The target was the ATP-dependent Clp protease adaptor ClpS from a Bacteroidota bacterium.

Target sequence: MNADYINNPKMDEASSKRGGLNKFLILHNDDFHTFDYVVDALVEVCNHDSAQAEQCAYIAHYKGKCDIKKGRFDKLNVMKQELLEKELIVTIE

Starting nanobody (VHH), numbered sequentially along the chain: QVQLQESGGGLVQAGGSLRLSCAVSGSISSIYLIGWYRQAPGKQREFVASITSRGFTFYRDSVKGRFTISRDNAKNTVYLQMNSLKPEDTAVYYCNARRGFGRNLDSPNAYWGQGTQVTVSS

Modelled complex:
Amino acid sequence: MNADYINNPKMDEASSKRGGLNKFLILHNDDFHTFDYVVDALVEVCNHDSAQAEQCAYIAHYKGKCDIKKGRFDKLNVMKQELLEKELIVTIE
Amino acid sequence: QVQLQESGGGLVQAGGSLRLSCAVSGSISSIYLIGWYRQAPGKQREFVASITSRGFTFYRDSVKGRFTISRDNAKNTVYLQMNSLKPEDTAVYYCNARRGFGRNLDSPNAYWGQGTQVTVSS
């Protein structure tokens, strides 16, 4: 896979998963962690700035979940595994 | 180690206004949310409004457009302006502060004031 591949004009419908910039990494609320812990994890793993991380945490607190990153499955899955190691509840949808 | 002191409650006629205050003191670092809950007799405590340290606000649907939460960071005080009050708004109003990411109200990472009575007469 070429890392510089931003857009694939030759892709068809069956290959839409490579343009799968439509996948989302989702953070779910939990009762075990503090806001500080969650915010620090999002900054460290997802390269959010603190304001963006705080906003994601607030949304997950109030709505139960928040889209924290959009991208290809392979990139998101790396982040997912790192967040799971931090005992956060995360999914890719 | 976090203390919350509410004030500003009282008796008001329907359609009237009140402004509640919550003064926050103690170990306030890492407090992410300050807000208001209310509890009417025989009912569970319910969310009213909250505000983040950066001023982003959240409201219960039934109070949107009538209540406004704000904060004065220099005074470490949060305000709830309540306009167009209805008898259904009658409750004890509690200030709440949170470090915890979860929504559990009984968490040791959640702090409560003693409450202030708001009574709205018809």

All structures and binding outcomes here were predicted by computation, and none was measured.

## Variant 1: L33D+R54G

The likely effect of L33D+R54G was much weaker binding than that of the parent sequence, meaning the best design so far. Binder L33, in CDR1, had rested against target F35, Y58, H61 and Y62, while binder R54, in CDR2, had touched target A51 and formed a salt bridge with target E54. The variant could not be placed reliably on the target. Putting a carboxylate among aromatic rings and removing a charge pair could both have contributed.

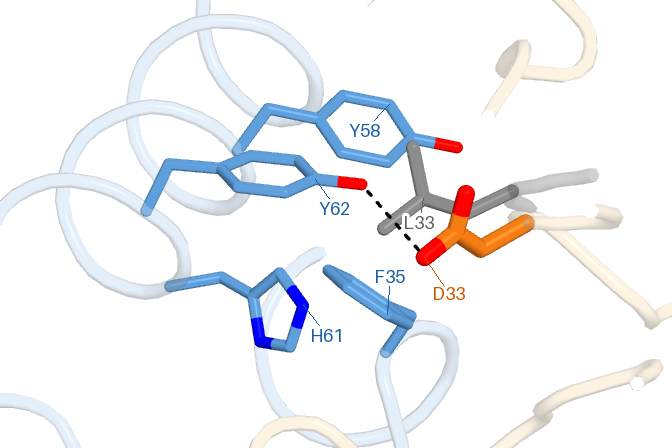
L33D beside target F35, Y58, H61 and Y62, with the old side chain gray, the new one orange and target residues blue. In every panel, a dashed line is a polar contact in that particular model; a bond that most other predictions lack is treated as absent in the text.

## Variant 2: L33V+S50A

Introducing L33V+S50A into the binder decreased its predicted affinity. The shorter valine still reached target F35 and Y58, but no longer H61 or Y62. Alanine lacked the hydroxyl through which binder S50, in CDR2, had hydrogen-bonded to target Y62. Both replacements thus withdrew from the same tyrosine, and new contacts elsewhere apparently did not compensate.

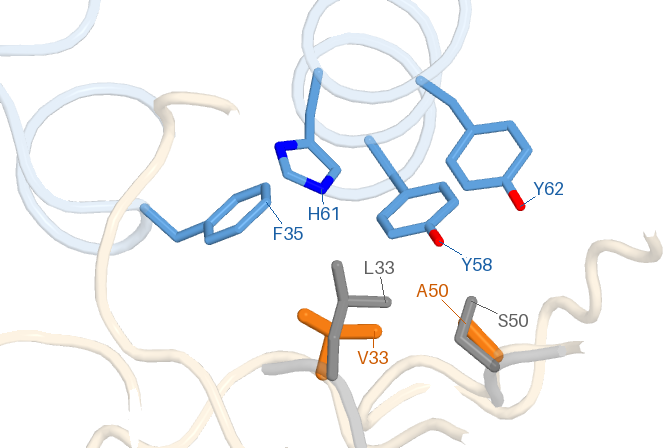
L33V+S50A with target F35, Y58, H61 and Y62.

## Variant 3: S30H+F101L

With S30H+F101L, the binder was expected to bind far less avidly. Binder S30, in CDR1, had hydrogen-bonded to target D36. Binder F101, in CDR3, had nestled among target L27, N29, D30, T34, F35, V38, A57 and A60. Leucine probably filled that pocket less well, but no dependable complex emerged, and the two effects could not be separated.

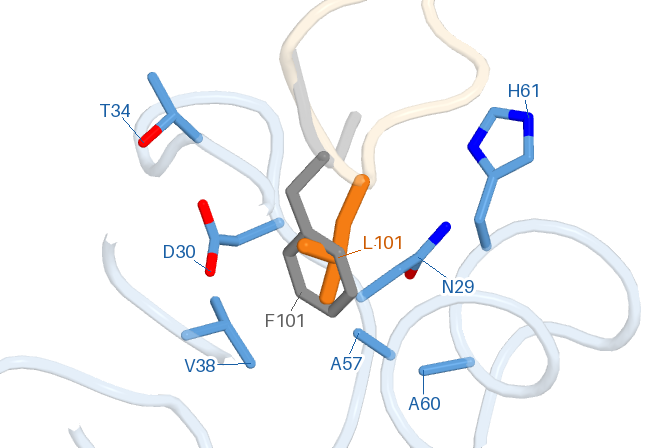
F101L among target N29, D30, T34, V38, A57, A60 and H61.

## Variant 4: F58P+R99Q

In this model, F58P+R99Q appeared to leave the binder worse at binding. Proline at binder position 58, in CDR2, still touched target Y62. Glutamine at position 99, in CDR3, kept the main-chain hydrogen bond to target F35, which required no particular side chain. The contacts did not explain the decline.

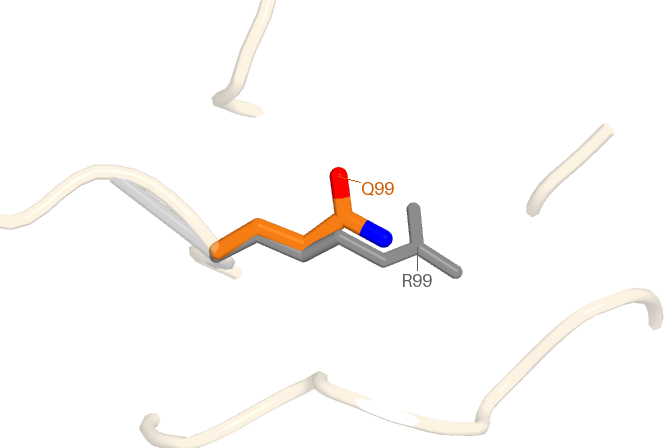
R99Q, with no target residue near enough to be drawn.

## Variant 5: L33A+R54S

There was reason to expect that L33A+R54S made binding much weaker. No trustworthy bound arrangement was found. Unlike the earlier aspartate, alanine brought no charge to binder position 33, so an unwelcome charge could not account for both results. The two variants shared the loss of leucine's bulk and of the salt bridge to target E54, either of which may have mattered.

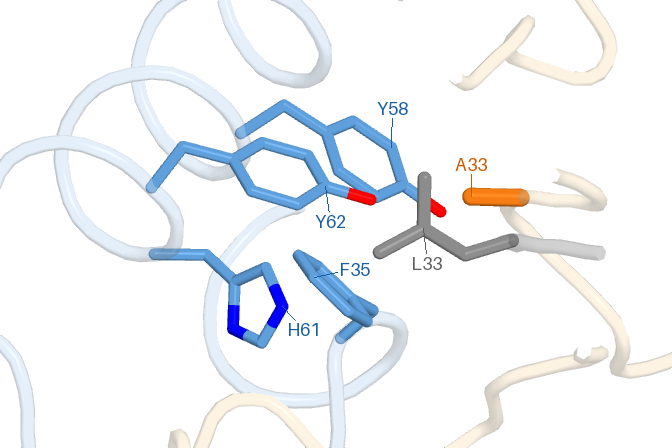
L33A facing target F35, Y58, H61 and Y62.

## Variant 6: S53V+Y59D

Next came S53V+Y59D, and predicted affinity improved. Both positions lay in the binder's CDR2 region. Valine at 53 only grazed target Y58, as serine had, and neither tyrosine nor aspartate at 59 made a lasting target contact. The contacts offered no reason for the gain, and neither replacement could be credited alone. Both were carried forward in the new parent sequence.

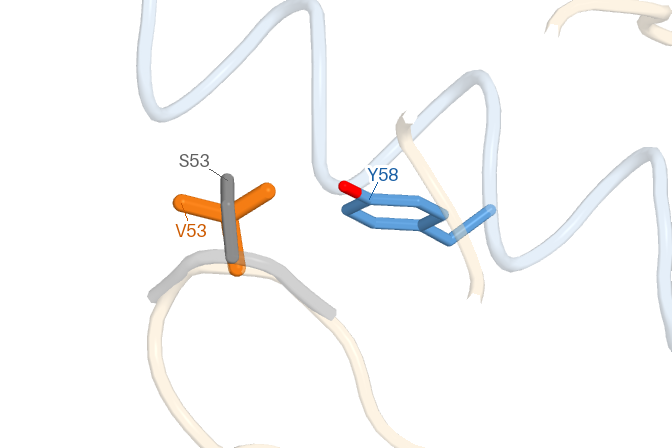
S53V near target Y58.

## Variant 7: F101Y+G102P

The likely effect of F101Y+G102P was a large loss of binding strength. Binder G102, next to the pocket-filling F101, had shared a backbone hydrogen bond with target D30. Proline restricts the backbone and has no amide hydrogen, while tyrosine adds a hydroxyl that is costly to bury without a partner. Either might have upset CDR3, although the modelled complex was too uncertain to show how.

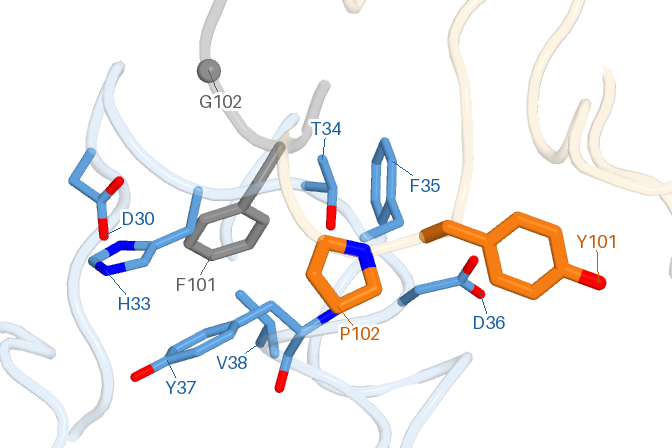
F101Y+G102P laid onto the parent sequence's pose, with target D30, H33, T34, F35, D36, Y37 and V38.

## Variant 8: R54F+R99K

Introducing R54F+R99K lowered the binder's computed affinity. Phenylalanine at binder position 54 lay against target E54, but could not form arginine's salt bridge and no longer touched target A51. Lysine at 99 preserved both the positive charge and the backbone bond to target F35. The lost charge pair was therefore the more plausible cause, though it was not tested alone.

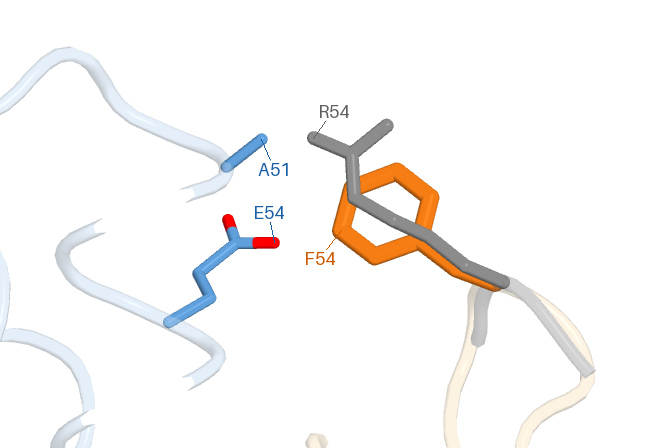
R54F beside target A51 and E54.

## Variant 9: R99K+F101E

With R99K+F101E, the binder was predicted to hold the target far less tightly. It had no reliable bound position. Binder K99 had been compatible with the backbone bond to target F35 in the previous variant, so suspicion fell mainly on F101E. Glutamate would have brought a negative charge into a largely nonpolar pocket, close to target D30.

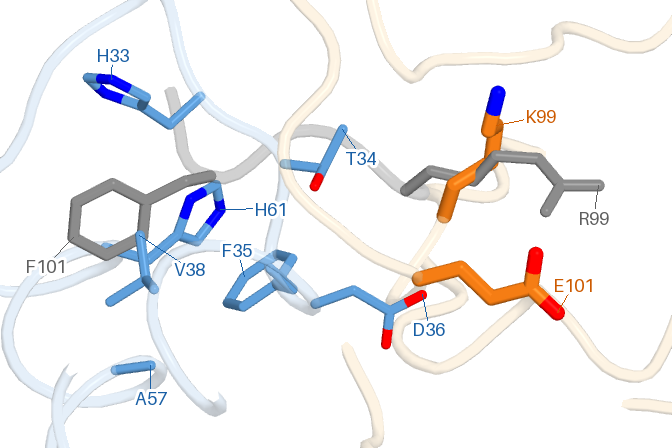
R99K+F101E superimposed on the parent sequence's pose, with target H33, T34, F35, D36, V38, A57 and H61.

## Variant 10: I34L+F101W

In this model, I34L+F101W appeared to make the nanobody a poorer binder. Binder position 34, in CDR1, had no persistent target contact before or after. Tryptophan at 101 stayed in the pocket, adding contact with target H28 and hydrogen bonds to target D30.

Other contacts shifted as well: binder Y32 traded its hydrogen bond to target D36 for one to target E54, and binder L33 lost touch with target H61. The larger ring may have been accommodated at its neighbors' expense, a reminder that extra contacts at one position need not improve the whole interface.

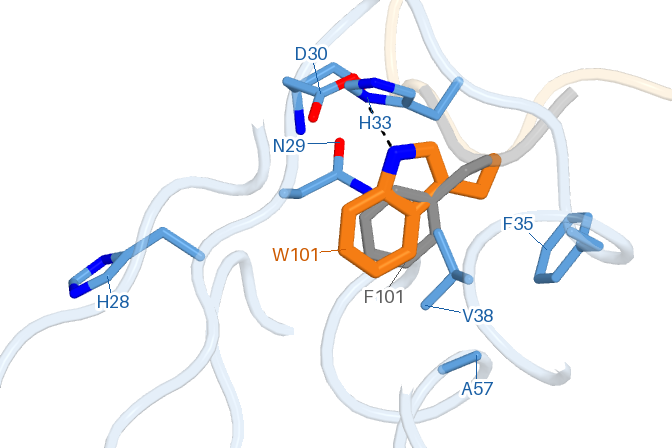
F101W among target H28, N29, D30, H33, F35, V38 and A57.

## Variant 11: S50A+F101L

There was reason to expect weaker binding from S50A+F101L. Binder A50 only brushed target Y62, without serine's hydrogen bond. Binder L101 kept backbone bonds to target H33 and H61, but its packing shrank to target N29, F35 and A57. Binder R103 also lost its backbone bond to target D31. Leucine evidently could occupy the pocket, yet seemed too small to fill it.

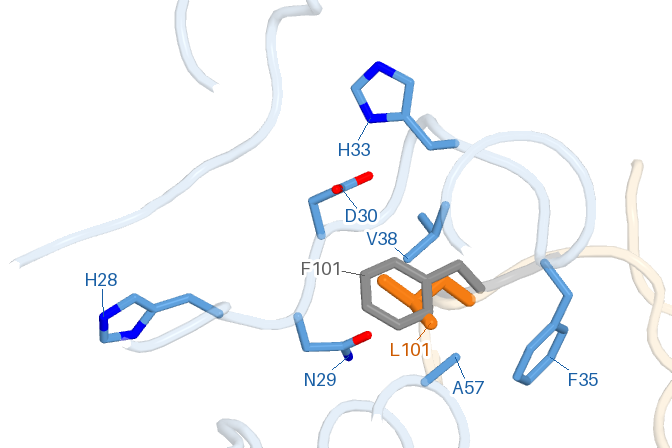
F101L with target H28, N29, D30, H33, F35, V38 and A57.

## Variant 12: F58M+G102R

Next came F58M+G102R, and predicted affinity worsened sharply. Binder F58 had leaned on target Y62, and binder G102 had bonded to the backbone of target D30. No convincing complex was obtained for the variant. Glycine permits close approaches and backbone angles that are difficult for other residues, so arginine may have distorted the loop, although losing the ring at 58 could also have hurt.

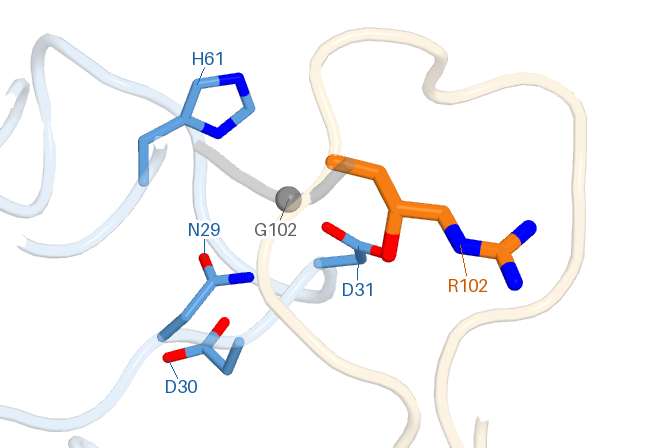
G102R near target N29, D30, D31 and H61.

## Variant 13: L33T+F101R

The likely effect of L33T+F101R was that binding became far weaker. The prediction did not settle on a dependable pose. Threonine offered a smaller, more polar surface where binder L33 had met the target's aromatic rings, and arginine put a charge where binder F101 had been enclosed. Both hydrophobic anchors were probably compromised at once.

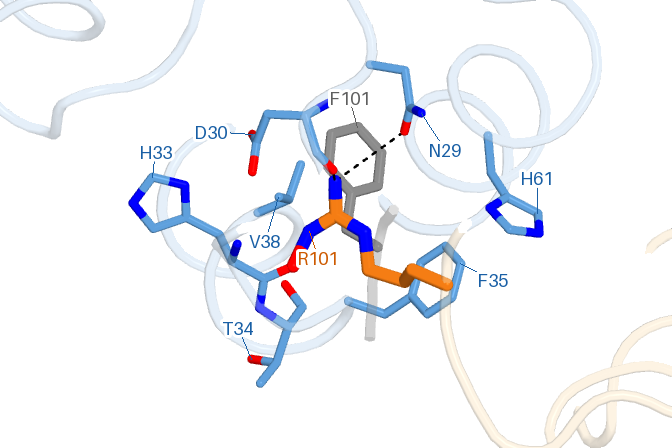
F101R among target N29, D30, H33, T34, F35, V38 and H61.

## Variant 14: G100L+N104H

Introducing G100L+N104H into CDR3 greatly decreased the expected affinity. Binder G100 had lightly touched target H33, T34, F35 and H61, while binder N104 had made a backbone hydrogen bond to target D31. The new contacts could not be modelled with confidence. There may have been no room for leucine where glycine passed so near the target, but a contribution from histidine could not be excluded.

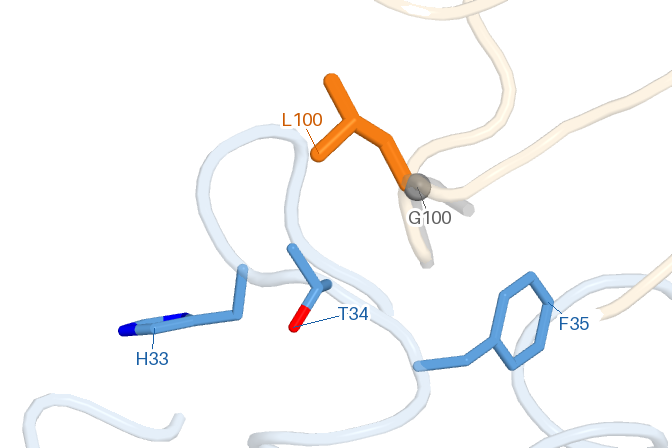
G100L beside target H33, T34 and F35.

## Variant 15: S50D+T52N

With S50D+T52N, the binder was expected to bind far more avidly. In CDR2, binder D50 kept the hydrogen bond to target Y62 and now also packed against it, while binder N52 lay against target Y58 as threonine had. Binder N104 gained packing with target D31. Meanwhile, binder L33 and F47 lost contact with target Y62, and binder R98 with target H61.

A carboxylate is a strong acceptor for a tyrosine hydroxyl, so a better bond to target Y62 might have outweighed those losses, though neither replacement was tried alone. Both joined S53V+Y59D in the parent sequence.

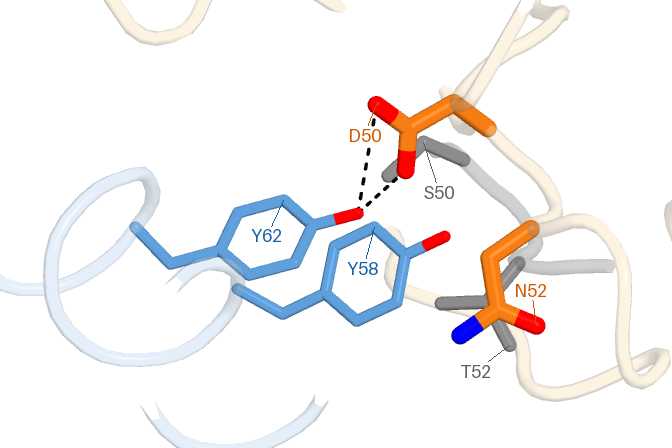
S50D+T52N with target Y58 and Y62.

## Variant 16: G100A+F101L

In this model, G100A+F101L appeared to leave the binder much worse at binding than the updated parent sequence. Binder A100 still skimmed target H33, T34 and F35, but no longer H61. Binder L101 retained its backbone bonds while losing target L27, D30, V38 and A60. Binder Y32 also lost its contact with target V39 and its backbone bond to target Y58. An underfilled pocket, perhaps with some displacement by alanine's methyl group, could explain the drop.

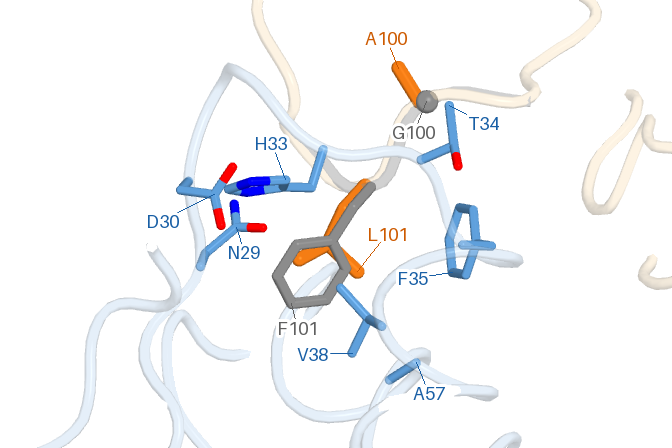
G100A+F101L among target N29, D30, H33, T34, F35, V38 and A57.

## The resulting design

The best design carried S50D+T52N+S53V+Y59D. It had a confidently modelled interface and was predicted to bind far better than the starting nanobody.

Final sequence: QVQLQESGGGLVQAGGSLRLSCAVSGSISSIYLIGWYRQAPGKQREFVADINVRGFTFDRDSVKGRFTISRDNAKNTVYLQMNSLKPEDTAVYYCNARRGFGRNLDSPNAYWGQGTQVTVSS

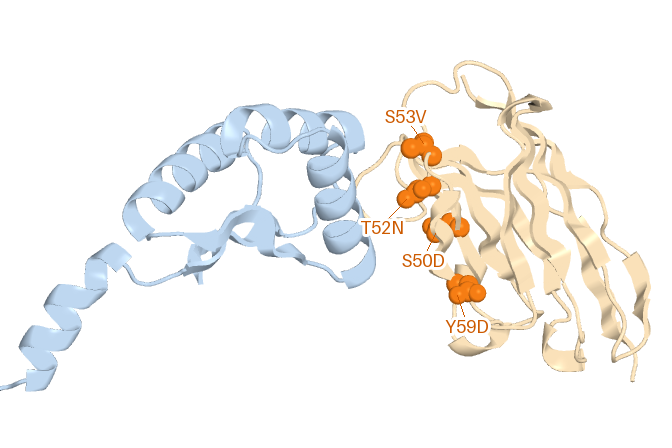
The whole final complex, with the target pale blue, the binder pale orange and side chains that differ from the start as orange spheres.

## What the predictions favored

The predictions favored phenylalanine at binder position 101, in the pocket lined by target L27, F35, V38, A57 and A60. They also favored glycines on either side, within a CDR3 stretch that hydrogen-bonded to the target through its backbone. In CDR1, the best design kept leucine at 33 against target F35, Y58 and H61. It also kept binder S30 and Y32 bonded to target D36, although Y32 was never varied.

The gains came from the CDR2 region. Binder D50 and N52, facing target Y62 and Y58, were favored as a pair, as were binder V53 and D59 for less evident reasons. The best design retained arginine at 54 opposite target E54 and phenylalanine at 58 against target Y62.

Because replacements always came in pairs, preferences at single positions remained inferences. Within that limit, the predictions argued against smaller or polar residues at binder position 33, losing the positive charge at 54, replacing glycine at 100 or 102, and putting a smaller, larger or charged side chain at 101.